The binder covers a strongly basic surface of the ribonuclease P protein component from Syntrophothermus. A strand with an exposed phenylalanine runs through the middle, flanked by lysines and arginines from neighbouring loops and helices. Our binder is an antibody Fv. Nothing here rests on a binding measurement: every structure and every outcome is predicted.

Target sequence: MLKSDQRLRKRKDFEKVYSKGKKVFGRYLILYVGENAAGKNRYGIVASKKVGKAVIRNKSRRRVREVARTLDSKLRQGYDVIVIVKPLCREADFASVKSDYERLLKRSKLLK

Starting design: VH: QVQLVESGPALVKPTQTLTLTCSFSGFSLSPDLASISWIRQPPGKALEWLALIQGDGFAYYSSSLKTRLTISKDTSKSQVVLTMTNMDPVDTATYYCARLNEQLSGSHSGFDLWGRGTLVTVSS VL: QPVLTQPPSASGTPGQRVTISCSGSSSDLGDLEISWYQQVPGTAPKLLIYGNSKRPSGVPDRFSGSKSATSASLAISGLQSEDEADYYCAALDTLYDTYVVFGGGTKLTVL

Computed backbone of the complex, before any changes:
């Protein structure tokens, strides 16, 4: 569901979203949302070292990526979305992370 | 006029529940991505964050006090209410209502609006 | 939970530059967003710096903020008598249930 052209890759694109985008925060996740020129959404999933070691960070990113996959079709298009994984997320179940993500999408006005 | 006004009792007895109301005007919690927070300051002491409520009603609490705190909003009255149970003399403080603006320069946050505060004394 | 440590006091004379530090207790400040507040005695705090280094409208450019991996700093250049106040750093959107943490505050005296 998340295709290779739906991934935010370039450092400059991340920096643009961080500096000029909208930030919304939740219990498990933080979202940065910025408009893009691509006409479709691109996603970056970030986990800091405070989430844990590499295995734990990769597991946490994979779960969030799965959550994002389930909601992509419900979103307005043309945005770069960076999802920051908070350490508390490692102890959360899938449903709780999905609920937090959906709440943040609504607050950032990305839900259709 | 953009402002926040705290109201509530000046004196509370130990074990009672404190109820404080923050009346806000000149802005909206949801469209403006603003949150309302309660922050207290004991006389001569540092600021202590208590609780925060976002425009959709989602709330965050100080981990050390969360069993004693409830924050809620009444959008129809433009009010945010804090309750704090089992008050003790150490809870004597000035209680501030403050707006957390979540869109300073697009992606930054800060408490950019404060009420004047209300002193709550907890004494027999 | 993060603890933000500030020196309890600082002083300077008019025209000097003063720096107030804010450091984390057990880990770097990392991704935390630091803001600074000025509180004149008897009044409510006022936002002085947000986003680590940005000034809201109406704050003079002699106030500046910076952050490294391990600490944040508020600098006041051209110190004036009206700068005598308490100064607080705050970390927002912490990694714990506690969303906001204030530093202990620094009392600035202008000699």
């Amino acid at each position: 569901m998340l295709k290779s052209d739906q991934r935010l890759r370039k450092r400059k694109d991340f920096e643009k979203v961080y500096s000029k985008g909208k930030k919304v925060f939740g219990r498990y996740l933080i979202l940065y949302v910025g408009e893009n020129a691509a006409g479709k959404n691109r996603y970056g999933i970030v986990a800091s070292k405070k989430v844990g070691k590499a295995v734990i960070r990769n597991k946490s990113r994979r779960r969030v990526r799965e959550v994002a996959r389930t909601l992509d079709s419900k979103l307005r298009q043309g945005y770069d979305v960076i999802v920051i994984v908070k350490p508390l997320c490692r102890e959360a179940d899938f449903a709780s992370v999905k609920s937090d993500y959906e709440r943040l999408l609504k607050r950032s006005k990305l839900l259709k | 006029q953009v402002q926040l006004v705290e109201s509530g009792p000046a004196l509370v007895k130990p074990t009672q529940t404190l109820t404080l109301t923050c009346s806000f005007s000149g802005f909206s919690l949801s469209p403006d991505l603003a949150s309302i927070s309660w922050i207290r300051q004991p006389p001569g002491k540092a600021l202590e964050w208590l609780a925060l409520i976002q425009g959709d009603g989602f709330a965050y609490y100080s981990s050390s006090l969360k069993t004693r705190l409830t924050i809620s909003k009444d959008t129809s009255k433009s009010q945010v209410v804090l309750t704090m149970t089992n008050m003790d003399p150490v809870d004597t403080a000035t209680y501030y209502c403050a707006r957390l603006n979540e869109q300073l320069s697009g992606s930054h946050s800060g408490f950019d609006l404060w009420g004047r505060g209300t002193l709550v004394t907890v004494s027999s | 939970q993060p603890v933000l440590t500030q020196p309890p006091s600082a002083s300077g004379t008019p025209g000097q530059r003063v720096t107030i530090s804010c450091s984390g207790s057990s880990s770097d400040l990392g991704d935390l967003e630091i803001s600074w507040y000025q509180q004149v005695p008897g009044t409510a705090p006022k936002l002085l710096i947000y986003g680590n280094s940005k000034r809201p409208s109406g704050v003079p450019d002699r106030f500046s903020g910076s952050k490294s991996a391990t600490s944040a700093s508020l600098a006041i250049s051209g110190l004036q008598s009206e700068d005598e106040a308490d100064y607080y750093c705050a970390a927002l959107d912490t990694l714990y249930d506690t969303y906001v943490v204030f530093g202990g505050g620094t009392k600035l005296t202008v000699l």

Binder residues carry H: for the heavy chain or L: for the light chain, and target residues have no prefix. Numbering is sequential along each chain.

At the start, target F25 is surrounded by H:Q54, H:Y60, H:E102, L:D93 and L:Y99. Around it lie four salt bridges: H:D56 to R103, H:E102 to R107, L:D28 to K50, and K23 shared between L:E33 and L:D93.

## Round 1: H:100 and L:28

Is the H:L100K + L:D28M variant predicted to bind worse than the starting design?

Result: Yes, far worse. L:D28 pairs with K50 through a salt bridge and a backbone hydrogen bond, while H:L100 only grazes F25. The variant has no reliable pose. Removing an acid and adding a lysine both make the binder more positive, which plausibly suits this basic surface poorly.

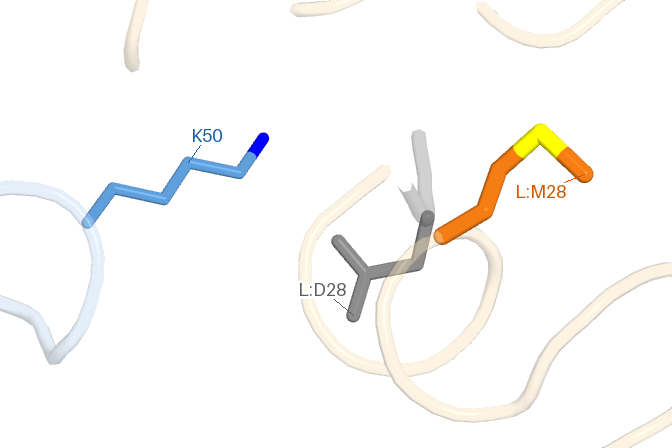
L:D28M beside target K50, with the old side chain in gray, the new one in orange and target residues in blue. These views use one predicted model apiece and draw its polar contacts as dashes; the text goes by what most predictions agree on, which may be fewer bonds.

## Round 2: H:58 and L:99

Would swapping in H:F58V + L:Y99F improve predicted binding?

Result: No, it is a large setback. H:F58 lies against both R27 and R103, whereas the smaller valine reaches only R103. L:F99 keeps the tyrosine's contact with F25. Elsewhere L:T94 gains a contact with F25, but H:Y60 loses G26 and its hydrogen bond to the F25 backbone, and L:D28 loses its salt bridge. An aromatic face may support the arginines better than valine can.

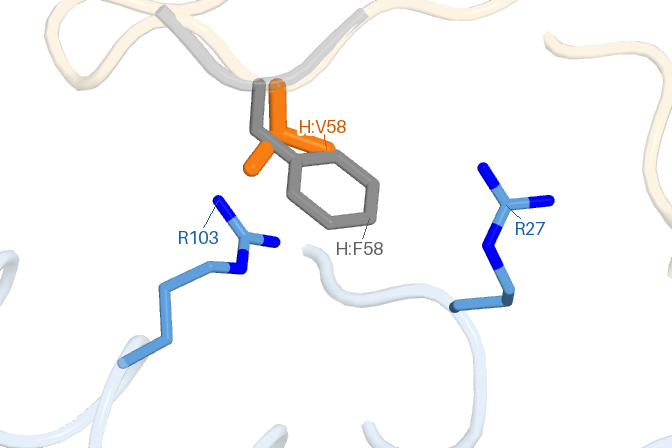
H:F58V with target R27 and R103.

## Round 3: H:58, L:27 and L:93

Is H:F58T + L:S27P + L:D93N a tighter or a looser binder in the prediction?

Result: Much looser. No dependable pose emerges, so we can only consider what is removed: the ring against R27 and R103, and the charge with which L:D93 pairs with K23. L:S27 hardly meets K50, though proline could reshape its loop.

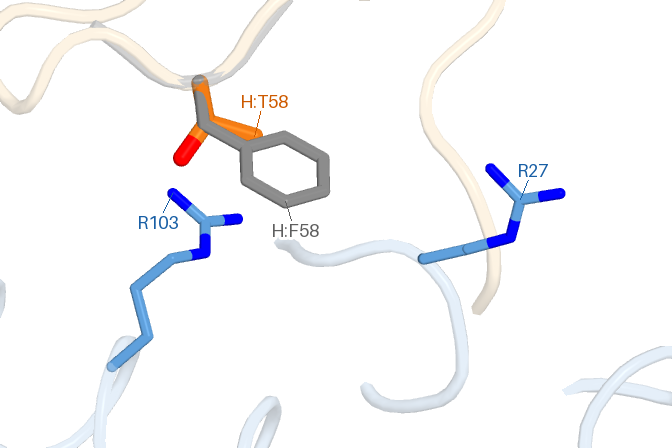
H:F58T with target R27 and R103, the variant overlaid on the earlier design's pose.

## Round 4: H:55, H:60 and L:95

Do we expect H:G55D + H:Y60F + L:L95I to bind worse than the starting design?

Result: No, it is far better, and becomes the best design so far. Glycine at H:55 scarcely reaches R107, but aspartate forms a salt bridge with it. H:F60 gives up the tyrosine's hydrogen bonds to R103 and the F25 backbone, and rests on G26 and R27. L:I95 keeps P87 and adds K50. The new charge pair is an appealing explanation, but the three mutations share the credit, and all carry forward.

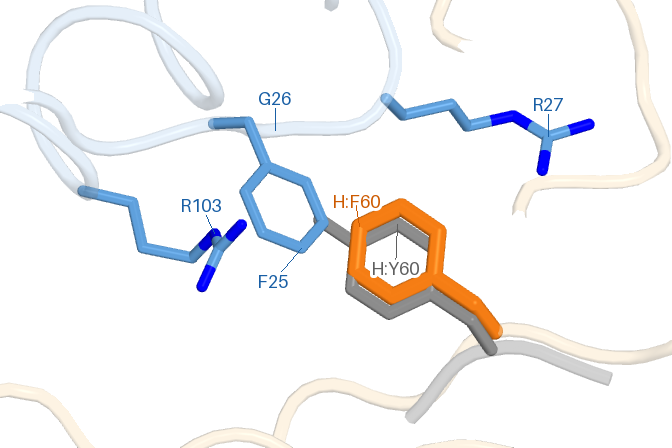
H:Y60F with target F25, G26, R27 and R103.

## Round 5: H:56, L:92 and L:95

Would replacing the best design so far with its H:D56E + L:L92F + L:I95W variant help predicted binding?

Result: No, it sets us far back. H:E56 bridges to both R103 and R107, though it loses the aspartate's packing on R107. L:W95 adds I84 and K86 to its contacts with K50 and P87, and L:F92 loses the leucine's faint touch on F25. These contacts do not explain so large a drop.

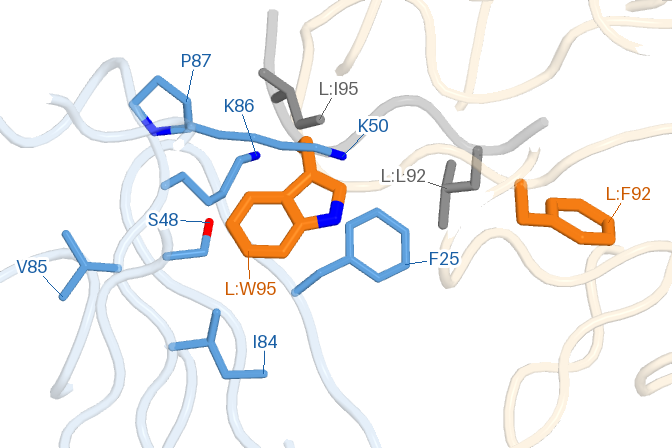
L:I95W and L:L92F near target F25, K50, I84, K86 and P87.

## Round 6: H:102 and L:99

Relative to the best design so far, is H:E102D + L:Y99T modelled as tighter or looser?

Result: Neither; the two are about level, and we keep the round 4 design. The shorter H:D102 still touches F25 but no longer bridges to R107. L:Y99 by now only skims G26, R27 and K86, and threonine makes no lasting contact. L:T98 picks up F25 and a hydrogen bond to K86, perhaps offsetting the lost bridge.

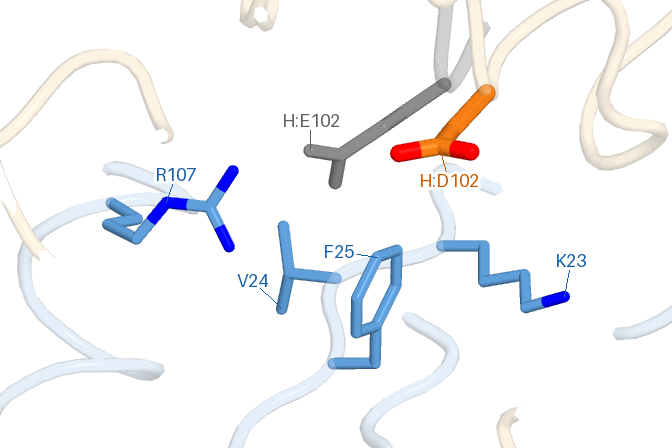
H:E102D with target K23, V24, F25 and R107.

## Round 7: H:56 and L:31

Is predicted binding worse with H:D56Y + L:D31N?

Result: Yes, much worse. Tyrosine at H:56 lies against K106 and R107 but abandons the salt bridge to R103. L:31 stays marginal near K50, where L:Y96 takes over from L:I95. H:Q54 loses its hydrogen bond to R103, and H:Q103 its bond to the K23 backbone. Two acids are gone, and packing apparently cannot replace these polar interactions.

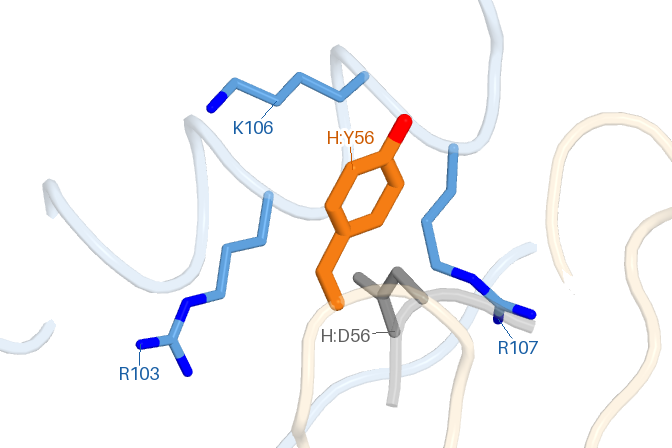
H:D56Y with target R103, K106 and R107.

## Round 8: H:52 and H:60

Would H:L52R + H:F60V be an improvement in the prediction?

Result: No, a major setback. H:L52 normally rests on F25, and H:F60 on G26 and R27, but the variant cannot be placed with confidence. Arginine puts a long, positive side chain in a greasy spot, and valine offers less surface than the ring; either could be responsible.

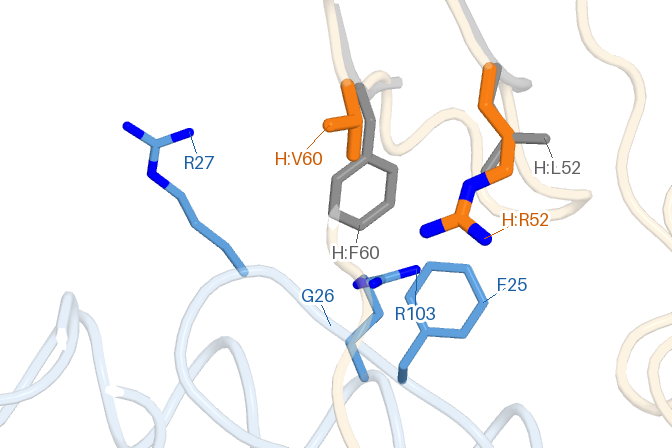
H:F60V and H:L52R with target F25, G26, R27 and R103, the variant overlaid on the earlier design's pose.

## Round 9: H:60, H:102 and H:106

Should we expect tighter or looser binding from H:F60Q + H:E102F + H:G106D?

Result: Far looser. Again the pose is uncertain. The mutations remove the ring at G26 and R27 and the acid paired with R107. They also add a side chain where H:G106 brushes G21, K22 and K23, and even an acid near lysines may not help if the loop needs glycine's flexibility.

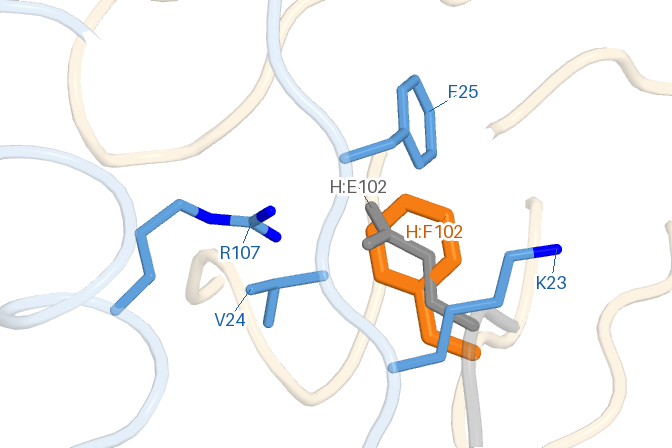
H:E102F with target K23, V24, F25 and R107, the variant overlaid on the earlier design's pose.

## Round 10: H:52 and H:60

Does H:L52V + H:F60E bind worse than the best design so far, as modelled?

Result: Yes, worse. H:E60 trades packing on G26 and R27 for a salt bridge to R27. Valine at H:52 no longer holds F25, and H:Q103 loses its hydrogen bond to the K23 backbone. One new charge pair seems not to repay those losses.

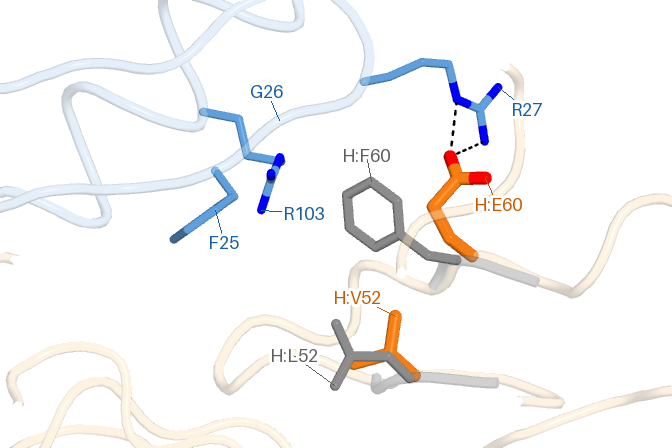
H:F60E and H:L52V with target F25, G26, R27 and R103.

## Round 11: H:60 and H:102

Would moving to H:F60Y + H:E102Y improve predicted binding?

Result: No, it is a large step back. Both tyrosines settle on F25, leaving behind the H:60 contacts with G26 and R27 and the H:102 salt bridge to R107. The binder shifts: H:L52 leaves F25, and L:I95 leaves K50 and P87. New hydrogen bonds, from H:S107 to the G21 backbone and from L:T94 to K23, apparently fail to compensate.

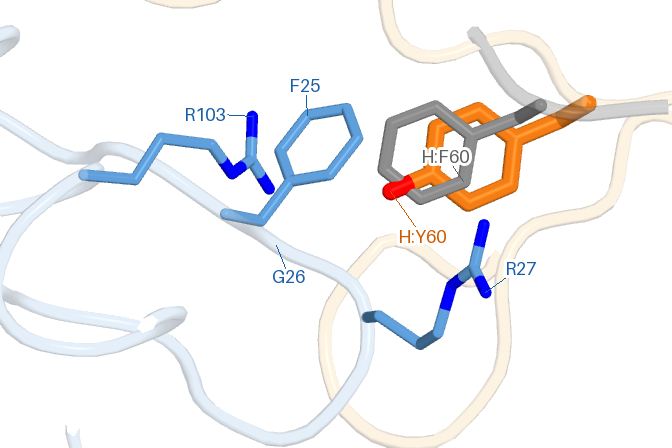
H:F60Y with target F25, G26, R27 and R103.

## Round 12: H:58, H:102 and L:97

Is H:F58L + H:E102F + L:D97M computed to be tighter or looser?

Result: Looser by a wide margin. H:L58 keeps R27 but exchanges R103 for G26. H:F102 touches F25 without any bridge to R107, and L:M97 also reaches F25, where the aspartate only grazed L88. The pose moves, costing H:L52 its contact with F25 and H:Q54 its hydrogen bond to R103. Trading two acids for greasy side chains probably weakens the attraction to this surface.

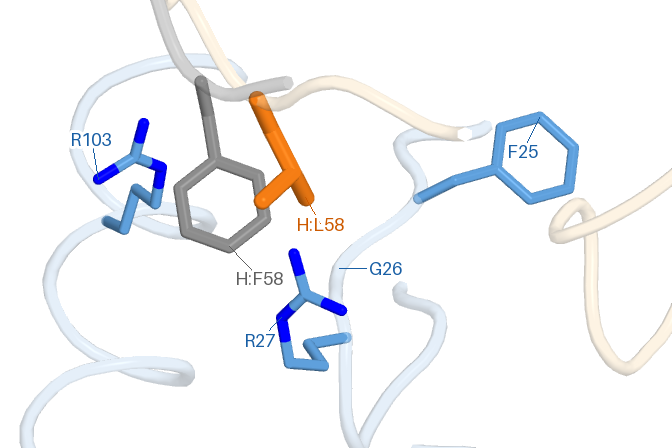
H:F58L with target F25, G26, R27 and R103.

## Round 13: H:33, H:56 and H:102

Is H:L33V + H:D56P + H:E102L worse in predicted binding?

Result: Yes, far worse. No trustworthy pose is found. The acids paired with R103 and R107 disappear together, and the leucine lying on V24 and R107 is shortened. All three mutations bear on R107, so support for that helix is a likely casualty.

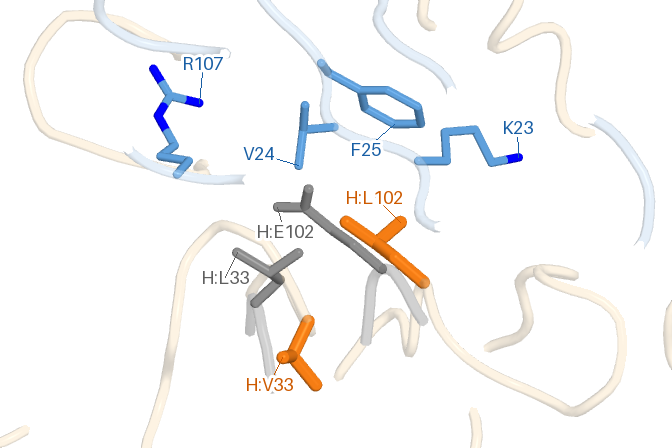
H:E102L and H:L33V with target K23, V24, F25 and R107.

## Round 14: H:55 and H:56

Would exchanging the best design so far for H:D55S + H:D56W raise predicted affinity?

Result: No, it falls sharply. The variant has no convincing pose. The two aspartates pair with R107 and R103 respectively, and neither serine nor tryptophan supplies that charge. This supports a role for the acidic pair without separating its members.

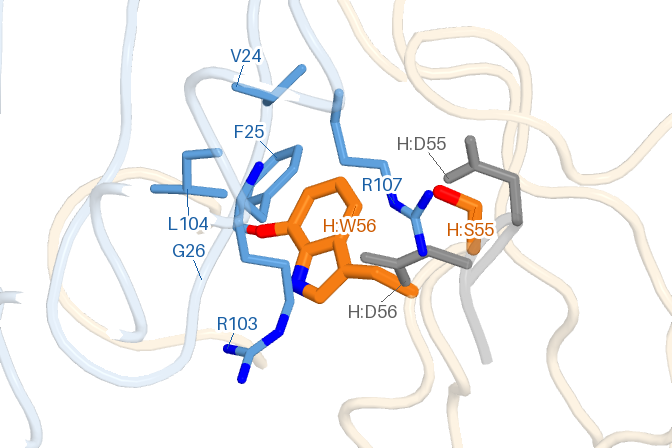
H:D56W and H:D55S near target F25, R103, L104 and R107.

## Round 15: L:93 and L:98

Does the prediction make L:D93E + L:T98V tighter or looser?

Result: Tighter, and both mutations carry forward into a new best design so far. L:93 has no stable target contact as either acid. L:T98 has none either, but valine packs against F25. Meanwhile L:Y96 replaces L:I95 on K50 and P87. Exchanging a hydroxyl for a methyl beside the target's ring plausibly helps, though an indirect effect of L:E93 remains possible.

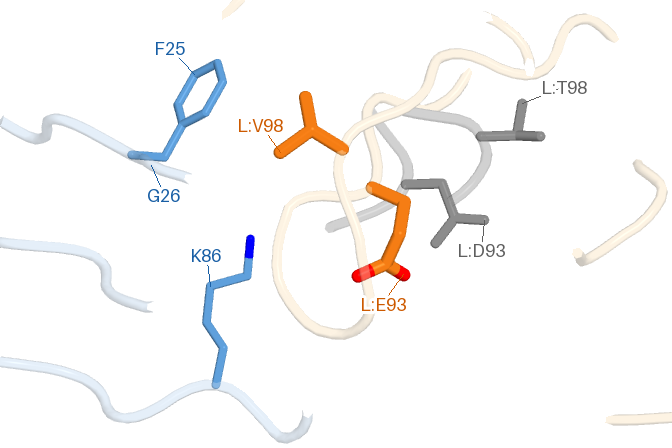
L:T98V and L:D93E with target F25, G26 and K86, the old binder overlaid on the new pose.

## Round 16: H:102, H:103 and H:109

Is H:E102Q + H:Q103T + H:S109N expected to bind worse than the round 15 design?

Result: Yes, worse. H:Q102 preserves the packing on F25 but cannot form the salt bridge to R107. The shorter H:T103 loses the hydrogen bond to the K23 backbone, and H:109 stays clear of the target. Since round 6 tolerates losing the same bridge, the missing charge or the hydrogen bond may matter more than the bridge itself.

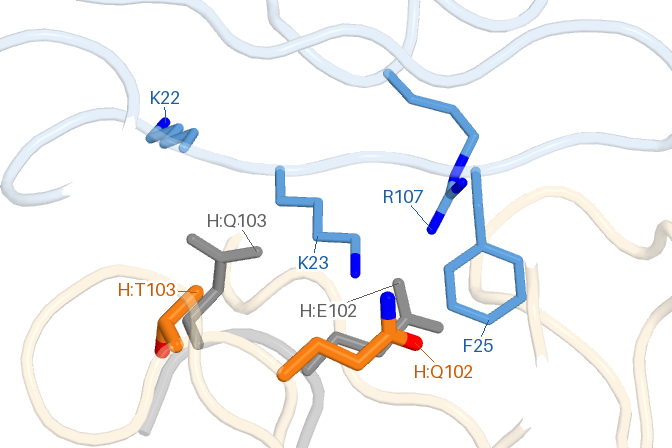
H:E102Q and H:Q103T with target K22, K23, F25 and R107.

## Round 17: H:60, L:94 and L:98

Would adopting H:F60D + L:T94D + L:V98F improve predicted binding?

Result: No, it is a setback. H:D60 bridges to R27 in place of packing on G26 and R27. L:D94 bridges to K23 but loses a backbone hydrogen bond to K86, and both it and L:F98 stay on F25. Despite some gains elsewhere, H:D56 stops packing on R107, L:L92 leaves F25, and H:Q103 loses its bond to K23. As in round 10, extra charge pairing seems not to cover the disrupted fit.

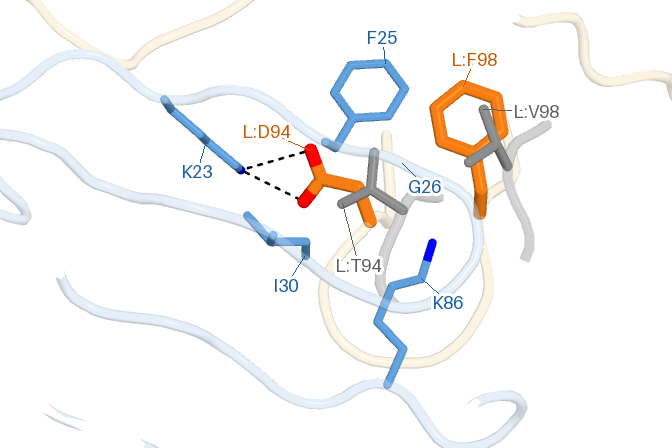
L:T94D and L:V98F with target K23, F25, G26, I30 and K86.

## What this target wants

The best design overall comes from round 15 and carries H:G55D + H:Y60F + L:D93E + L:L95I + L:T98V. It is predicted to bind far better than the start, with a confidently modelled interface.

Final design: VH: QVQLVESGPALVKPTQTLTLTCSFSGFSLSPDLASISWIRQPPGKALEWLALIQDDGFAFYSSSLKTRLTISKDTSKSQVVLTMTNMDPVDTATYYCARLNEQLSGSHSGFDLWGRGTLVTVSS VL: QPVLTQPPSASGTPGQRVTISCSGSSSDLGDLEISWYQQVPGTAPKLLIYGNSKRPSGVPDRFSGSKSATSASLAISGLQSEDEADYYCAALETIYDVYVVFGGGTKLTVL

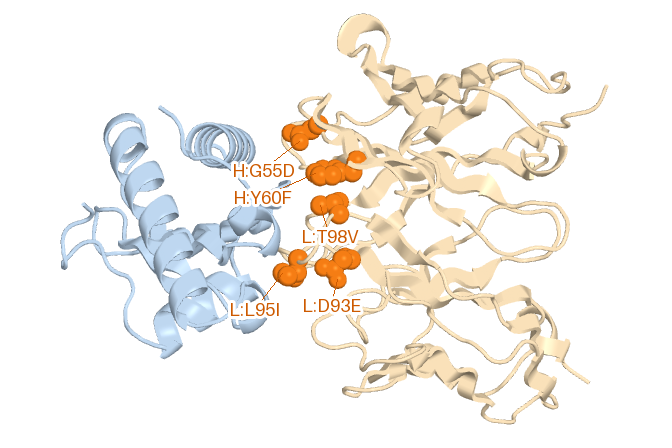
The whole final complex, with the target in pale blue, the binder in pale orange and side chains that differ from the start as orange spheres.

Every round combines mutations, so preferences at single positions are inferences. At R103 and R107, the predictions favor short acids at H:55 and H:56 and an acid at H:102, supported by H:L33 and the hydrogen bonds of H:Q54. They favor phenylalanine at H:58, against R103, and at H:60, over G26 and R27.

Around F25 they favor aliphatic packing, keeping H:L52 and using L:L92 and L:V98, alongside L:T94, whose backbone also bonds to K86. At the edges, H:Q103 holds the K23 backbone, L:D31 pairs with K50, and L:Y96 covers K50 and P87.

The predictions argue against adding positive charge, replacing interface acids with neutral or bulky residues, and shrinking H:58. They also argue against giving up the H:60 ring for another salt bridge: even on this basic surface, acids appear most useful where they leave the packing intact.